# Designing a minibinder for a phage DksA C4-type domain protein

The target is a DksA C4-type domain-containing protein from an unclassified Caudoviricetes phage, and the sequence may cover just one domain. The site combines helical surfaces, one rich in acidic residues, with neighbouring strand and loop segments.

Target sequence: MKAKEAAATGKPNSVTKELIASRIVETQYKVTEVFGKRFMHCYIMMDNGFVQVGKPSVCVDDDNFNQEDGELISFENAVEELWKLEAYRMMSDNHSEPYAPTTLINDENSEAQGLTKALVKCCKCGSDNLRSEEDLARMAMVTGCLDCGALQE

The starting binder, our initial lead, has 63 residues and two helices: PPPPPSPESAERNEGYRMAFRELKKLLREARESGDPRAVIRALLMQIYLAEGFRKANRPKWIN

Predicted complex (target, then binder):
Amino acid sequence: MKAKEAAATGKPNSVTKELIASRIVETQYKVTEVFGKRFMHCYIMMDNGFVQVGKPSVCVDDDNFNQEDGELISFENAVEELWKLEAYRMMSDNHSEPYAPTTLINDENSEAQGLTKALVKCCKCGSDNLRSEEDLARMAMVTGCLDCGALQE
Amino acid sequence: PPPPPSPESAERNEGYRMAFRELKKLLREARESGDPRAVIRALLMQIYLAEGFRKANRPKWIN
Repeated sequence: MKAKEAAATGKPNSVTKELIASRIVETQYKVTEVFGKRFMHCYIMMDNGFVQVGKPSVCVDDDNFNQEDGELISFENAVEELWKLEAYRMMSDNHSEPYAPTTLINDENSEAQGLTKALVKCCKCGSDNLRSEEDLARMAMVTGCLDCGALQE
Repeated sequence: PPPPPSPESAERNEGYRMAFRELKKLLREARESGDPRAVIRALLMQIYLAEGFRKANRPKWIN
């Protein structure tokens, strides 16, 4: 969606610190020690469950290490990663449907899997009207076309 | 060994630490209140605080 269309619909067309702040659910910090230096890692949980870690903070001289200082630096490092993620999310939200994979299993009555139905077609007639059933005689699941009756392999 | 930080630098950095402790408290209270605007404001303040701290301490940190 172009910036003009986004403005007309009220959708954001730029990433701001306020937007970034609105996406953060929680932060966690972990310290590791490698080669006698302490590295502080900041993990940010986003509102969609994605977890981002930034570059760890580390002092030029480890004698200057401070827990709160490391947390502040590592937090800013993690936030710096969020700008690209939010730009990508904004562009994805404004874009049409993604490329649909062709390997998904067909699942009836699923709104979330409607694309799956469109991608799976009868090998004989090209219909997307397929149904999987248990065939007790064969002790197996079979898929058949409801339009032409062909069994799928 | 590196020279000790100046008294002004040490006092400034302690100010940032104190502000960060207060922000952690504010964020906890905002989350307990259930007001999403309060949470966003507190996180925004933390973003600005972290940016200021890095600017003031850039030579001391690799990343």

Every structure and binding effect here is predicted from computer models, not measured. All edits are to the binder.

## Design 1

Is binding unaffected by phenylalanine 20 to arginine, arginine 21 to glutamate, glutamate 51 to methionine and isoleucine 62 to arginine? No, it is predicted to be far worse.

No reliable complex emerges. In the current lead, Phe20 rests against target Leu72, while Arg21 and Glu51 form salt bridges with target Glu68 and Lys17. Placing Glu21 beside another acid plausibly adds repulsion.

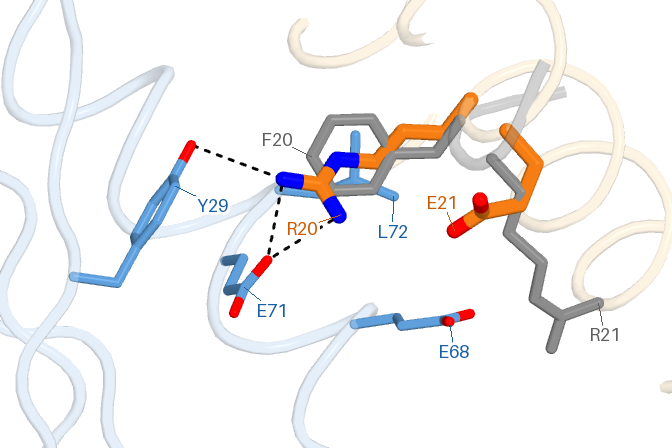
Phenylalanine 20 to arginine and arginine 21 to glutamate near target Glu68, Glu71 and Leu72, with old side chains gray, new ones orange and target residues blue. The close-ups each come from a single predicted structure, whose polar contacts are dashed; the text counts only contacts that most of the models share.

## Design 2

Should we worry about leucine 43 to valine, glutamine 46 to leucine, isoleucine 47 to valine and glutamate 51 to tyrosine? Yes, binding is predicted to worsen.

Val43 and Leu46 keep their predecessors' partners, while Val47 trades target Ala21 for Val79. Tyr51 still touches target Lys17 but, being uncharged, loses the salt bridge, one possible cost.

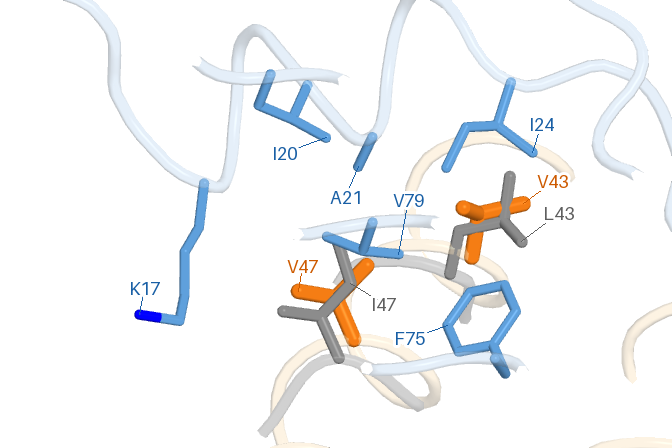
Isoleucine 47 to valine and leucine 43 to valine near target Ala21, Ile24 and Phe75.

## Design 3

Do tyrosine 48 to glutamate, alanine 50 to methionine, arginine 54 to leucine and asparagine 63 to tyrosine reduce affinity? Yes, predicted affinity falls sharply.

The binder's placement becomes uncertain. Ala50 normally sits against target Leu72 and Glu76, where methionine may crowd the helices, though no edit can be singled out.

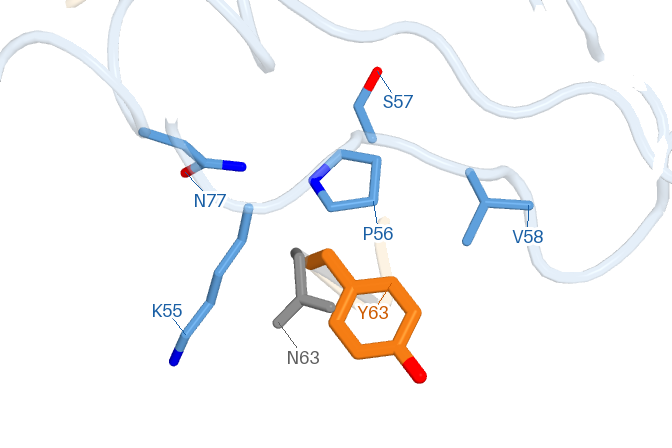
Asparagine 63 to tyrosine near target Lys55, Pro56 and Ser57.

## Design 4

True or false: a design with arginine 31 to tyrosine, isoleucine 40 to valine, leucine 49 to aspartate and alanine 50 to arginine binds about as well as the current lead? False; it is predicted to bind far worse.

The model finds no convincing fit. Leu49 and Ala50 both meet target Leu72, a greasy partner ill suited to charged replacements. Tyrosine also cannot reproduce Arg31's salt bridge with target Glu26.

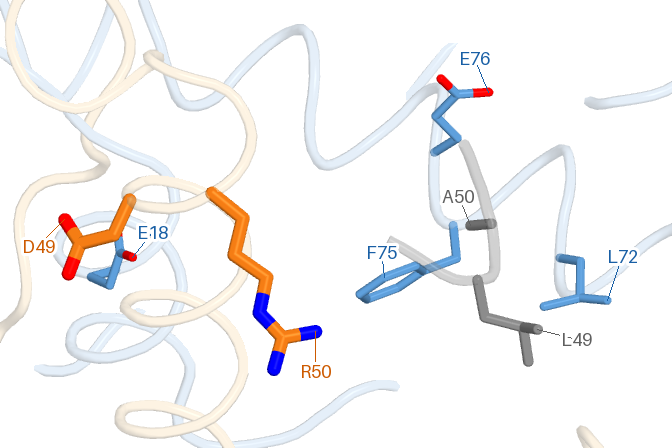
Alanine 50 to arginine and leucine 49 to aspartate, laid onto the earlier pose, near target Leu72, Phe75 and Glu76.

## Design 5

Are arginine 17 to tryptophan and proline 59 to aspartate neutral for binding? No, they are predicted to be detrimental.

Trp17 hydrogen-bonds to target Asp69, but Arg17's salt bridge to it is gone, suggesting that charge matters here. Position 59 only grazes target Val60 either way.

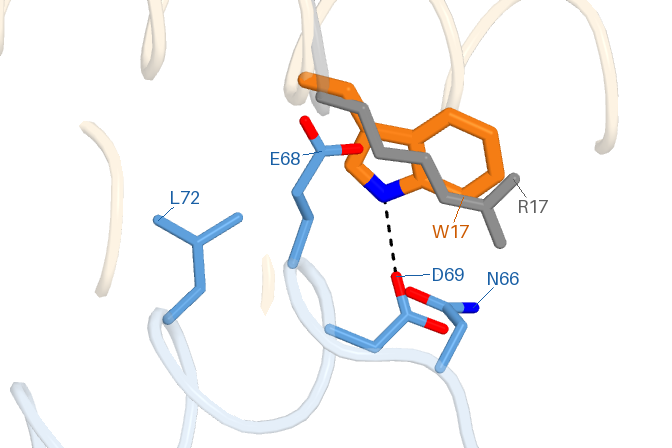
Arginine 17 to tryptophan near target Asn66, Glu68 and Asp69.

## Design 6

Might arginine 17 to glutamate, phenylalanine 20 to valine, phenylalanine 53 to serine and tryptophan 61 to methionine harm binding? Yes, the predicted loss is large.

No dependable pose remains. Both phenylalanines ordinarily cover target Leu72, and Trp61 spans target Ser57 to Cys59 as well as Gly70 and Ile73. Smaller side chains probably leave these surfaces poorly covered.

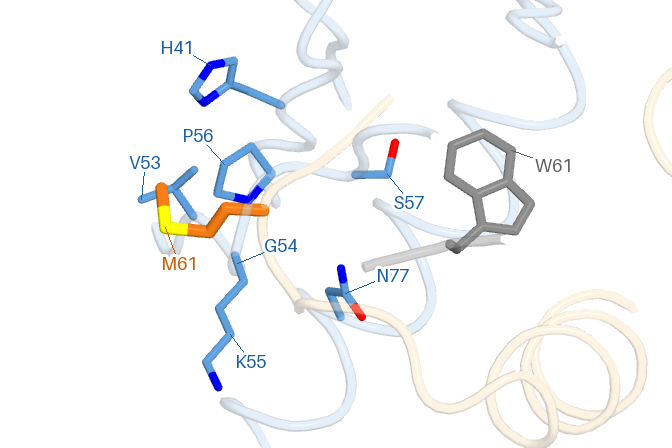
Tryptophan 61 to methionine, laid onto the earlier pose, near target Lys55, Pro56 and Ser57.

## Design 7

Does affinity drop with arginine 21 to histidine, alanine 50 to methionine, glutamate 51 to tyrosine and lysine 60 to methionine? Yes, it is predicted to drop steeply.

The complex cannot be modelled confidently. The edits remove the charges paired with target Glu68 and Lys17 and enlarge position 50; any of these could contribute.

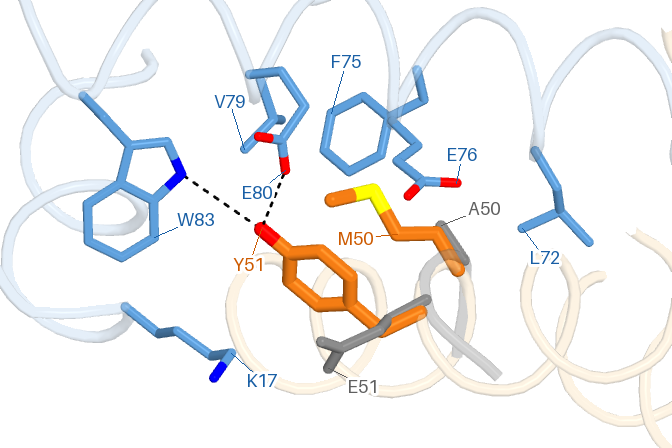
Alanine 50 to methionine and glutamate 51 to tyrosine near target Lys17, Leu72 and Glu76.

## Design 8

Does a design with arginine 17 to glutamate and glutamine 46 to methionine match the current lead? No, it is predicted to bind worse.

Met46 lies against target Phe75, as glutamine does. Glu17, however, puts a negative charge beside target Asp69, so attraction turning to repulsion is the likelier explanation.

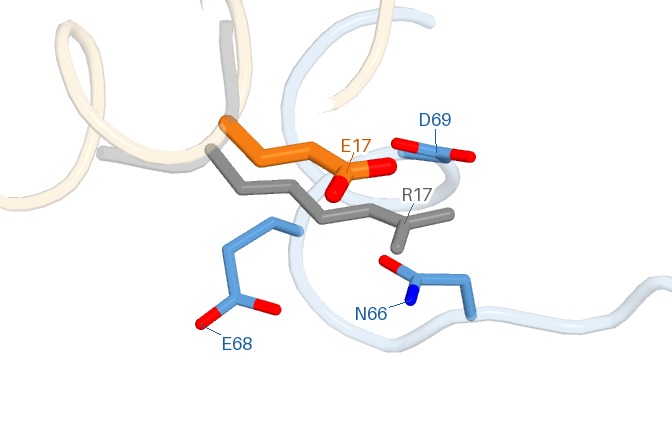
Arginine 17 to glutamate near target Asn66, Glu68 and Asp69.

## Design 9

Is it neutral to change tyrosine 16 to lysine, isoleucine 47 to valine, alanine 50 to threonine and phenylalanine 53 to glutamate? No, predicted binding is much poorer.

There is no trustworthy pose to inspect. Phe53 normally contacts target Asp69, Leu72 and Ile73, where glutamate would plausibly lose hydrophobic packing and repel the aspartate.

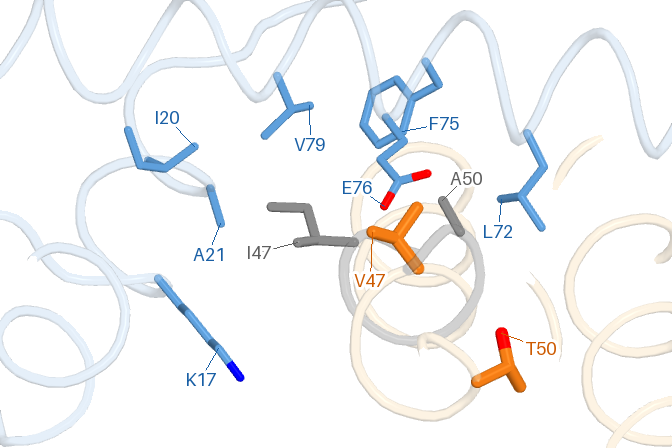
Isoleucine 47 to valine and alanine 50 to threonine near target Ala21, Leu72 and Phe75.

## Design 10

Are tyrosine 16 to tryptophan, leucine 43 to glutamine, isoleucine 47 to leucine and arginine 54 to lysine cause for concern? Yes, binding is predicted to suffer badly.

The binder finds no clear placement. Polar glutamine may suit target Ala21 and Ile24 less well than Leu43 does, but the cause remains unresolved.

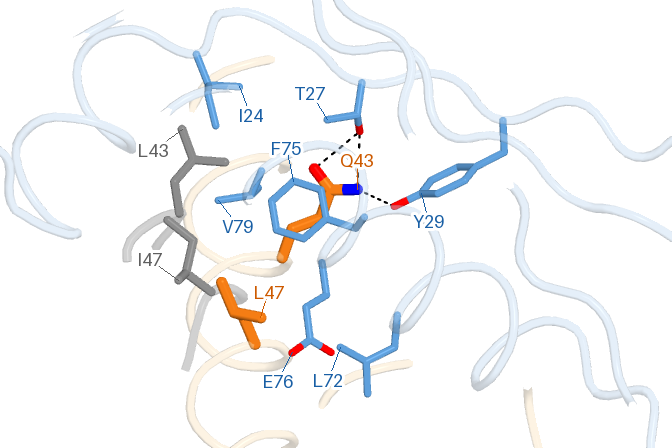
Isoleucine 47 to leucine and leucine 43 to glutamine near target Ile24, Phe75 and Val79.

## Design 11

Do arginine 17 to leucine, arginine 31 to isoleucine, isoleucine 47 to histidine and proline 59 to threonine lower affinity? Yes, computed affinity is far lower.

The docking is unreliable. The arginines that pair with target Asp69 and Glu26 are gone, and polar histidine may fit poorly where Ile47 meets target Ala21 and Phe75.

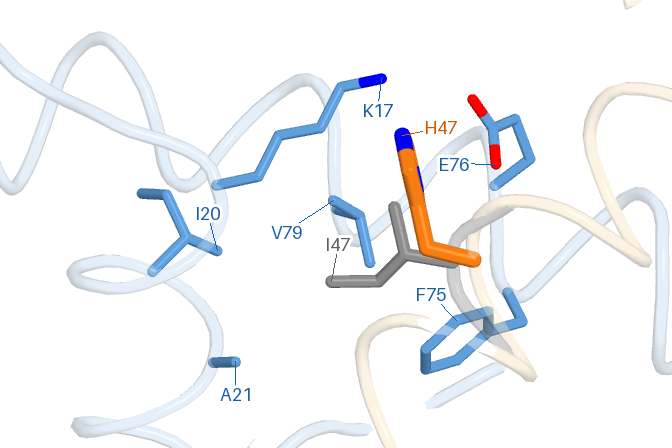
Isoleucine 47 to histidine near target Lys17, Ala21 and Phe75.

## Design 12

True or false: leucine 44 to methionine and isoleucine 47 to arginine leave binding about equal? False; predicted binding is far worse.

Met44 keeps target Lys17 and adds Glu18. Arg47 leaves target Lys17 and Ala21 and forms a salt bridge with Glu76. That bridge may not repay the cost of bringing a charge against target Phe75 and Val79.

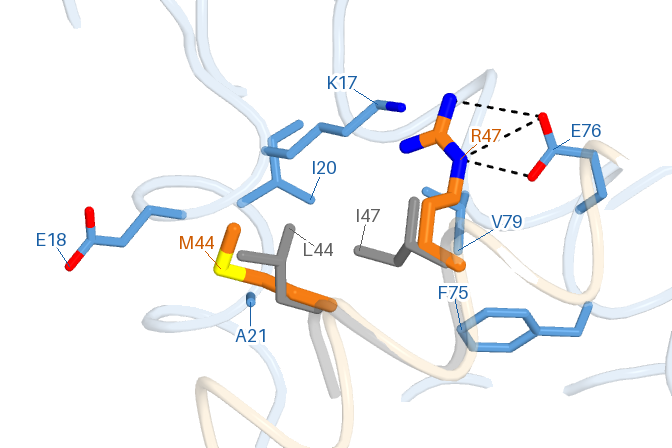
Isoleucine 47 to arginine and leucine 44 to methionine near target Lys17, Phe75 and Glu76.

## Design 13

Are proline 2 to histidine and leucine 43 to methionine neutral edits? Yes, predicted binding is about the same.

Neither residue at position 2 touches the target consistently. Met43 preserves hydrophobic contact with target Ala21 and Ile24 and also reaches Phase75's ring, without evident benefit. The starting design remains the current lead.

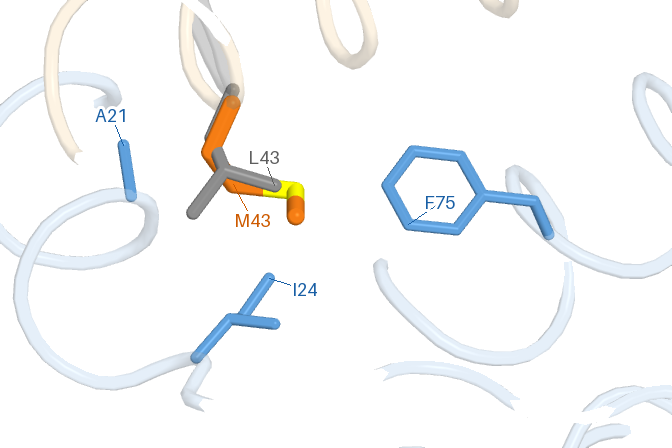
Leucine 43 to methionine near target Ala21, Ile24 and Phe75.

## Design 14

Should we worry about leucine 44 to valine and lysine 60 to phenylalanine? No, they are predicted to enhance binding, and this design becomes the current lead.

Val44 keeps target Lys17 and adds Glu18, while Ile47 shifts from target Ala21 to Val79. Phe60 retains the backbone hydrogen bond with target Val60, which needs no particular side chain. These modest changes do not clearly explain the gain.

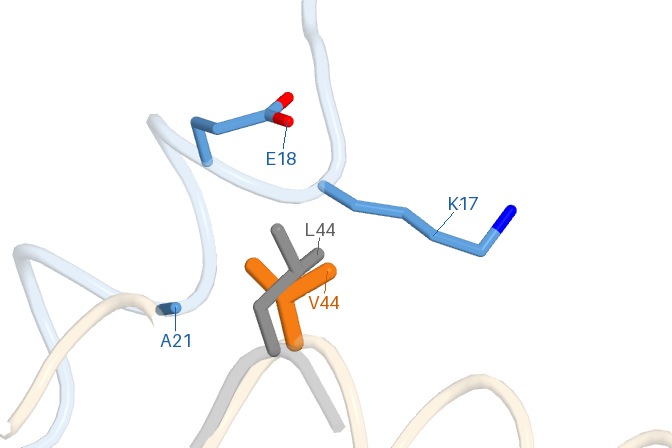
Leucine 44 to valine near target Lys17, Glu18 and Ala21.

## Design 15

Do proline 2 to methionine, glutamine 46 to tryptophan, isoleucine 47 to leucine and phenylalanine 53 to methionine reduce affinity? Yes, predicted affinity decreases.

Met2 reaches target Val60, Trp46 stays on target Phe75, and Leu47 adds target Ile20 and Ala21. But Met53 loses target Ile73, and the missing aromatic ring may outweigh those additions.

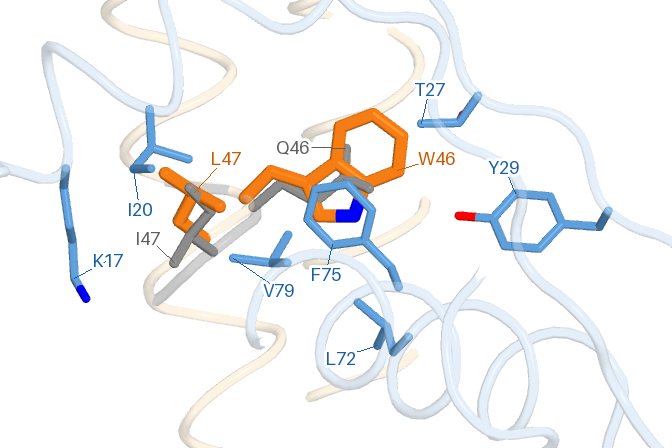
Isoleucine 47 to leucine and glutamine 46 to tryptophan near target Ile20, Phe75 and Val79.

## Design 16

Does a design with lysine 24 to glutamine, glutamine 46 to leucine, glutamate 51 to alanine and arginine 54 to valine equal the current lead? No, it is predicted to bind worse.

Leu46 keeps target Phe75, but salt bridges vanish: Lys24's with target Glu71, Glu51's with target Lys17, and Arg54's with target Glu76 and Glu80. Their individual costs cannot be separated.

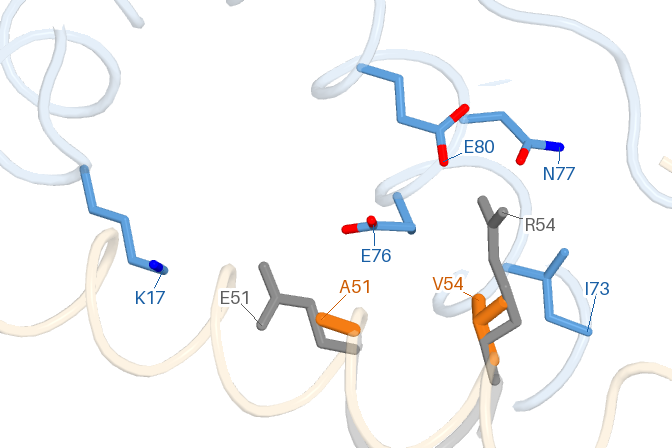
Arginine 54 to valine and glutamate 51 to alanine near target Lys17, Glu76 and Glu80.

## Design 17

Is binding unaffected by proline 4 to glutamine, tyrosine 48 to aspartate, arginine 54 to alanine and proline 59 to lysine? No, it is predicted to improve, and all these edits join the current lead.

Gln4 gains a hydrogen bond to target Asp61, and Asp48 replaces tyrosine's packing against target Lys17 with a salt bridge. Lys59, like proline, only brushes target Val60. Ala54 gives up arginine's salt bridges, while binder Arg58 takes over hydrogen bonding to target Asn77. Arg54 thus appears dispensable in this combination.

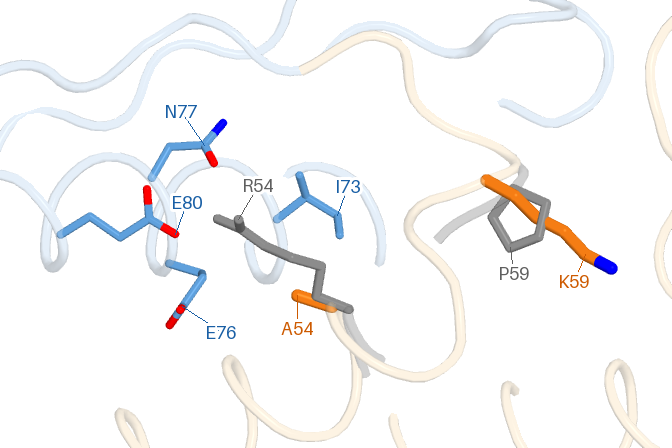
Arginine 54 to alanine and proline 59 to lysine, with target Ile73, Glu76, Asn77 and Glu80.

## Design 18

Might leucine 43 to arginine and alanine 50 to methionine harm binding? Yes, binding is predicted to weaken.

Arg43 adds a hydrogen bond to the backbone of target Val25 but brings charge beside Ala21 and Ile24. Met50 gains no partners for its extra bulk, and binder Arg58 loses target Asn77, perhaps reflecting crowding.

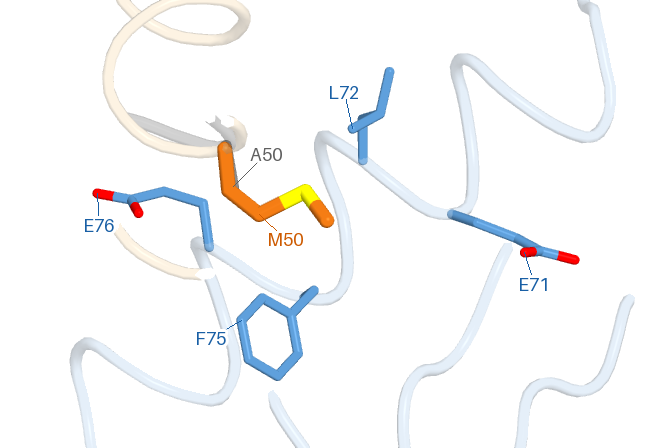
Alanine 50 to methionine near target Leu72, Phe75 and Glu76.

## What the predictions favor

Design 17, which also carries the edits from design 14, is the best overall. Its interface is modelled confidently, and it is predicted to bind far better than the start.

Final sequence: PPPQPSPESAERNEGYRMAFRELKKLLREARESGDPRAVIRALVMQIDLAEGFAKANRKFWIN

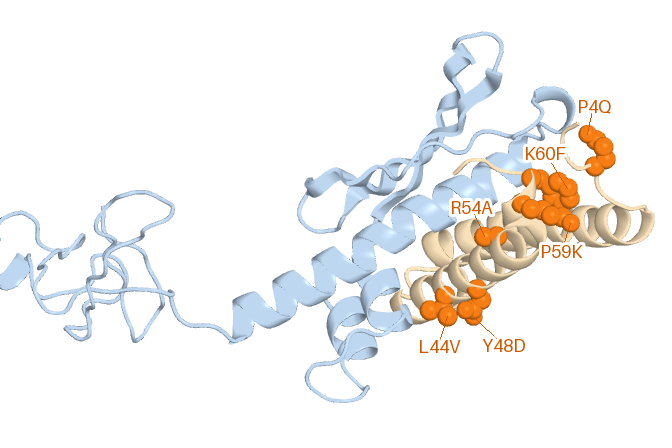
The final complex, with the target pale blue, the binder pale orange and side chains that differ from the start as orange spheres.

Because edits came in groups, these preferences are inferences. The predictions favor a hydrophobic centre: binder Phe20, Leu49 and Phe53 around target Leu72, Ile47 against target Phe75 and Val79, leucine or methionine at 43, and a small alanine at 50. Binder Trp61 spans the target's loop and helix, while positions 60 and 62 hydrogen-bond to that loop's backbone.

Around this centre, they favor complementary charges: binder Arg17, Arg21 and Lys24 facing target Asp69, Glu68 and Glu71, and binder Asp48 and Glu51 facing target Lys17. The best design also has Gln4 and Arg58 bonding to target Asp61 and Asn77, Val44 against target Lys17 and Glu18, and Arg31 bonding to the backbone of target Val25.

The predictions argue against acids at binder positions 17 and 21, polar or charged residues at 43, 47 and 49, extra bulk at 50, and losing the aromatic rings at 20, 53 and 61.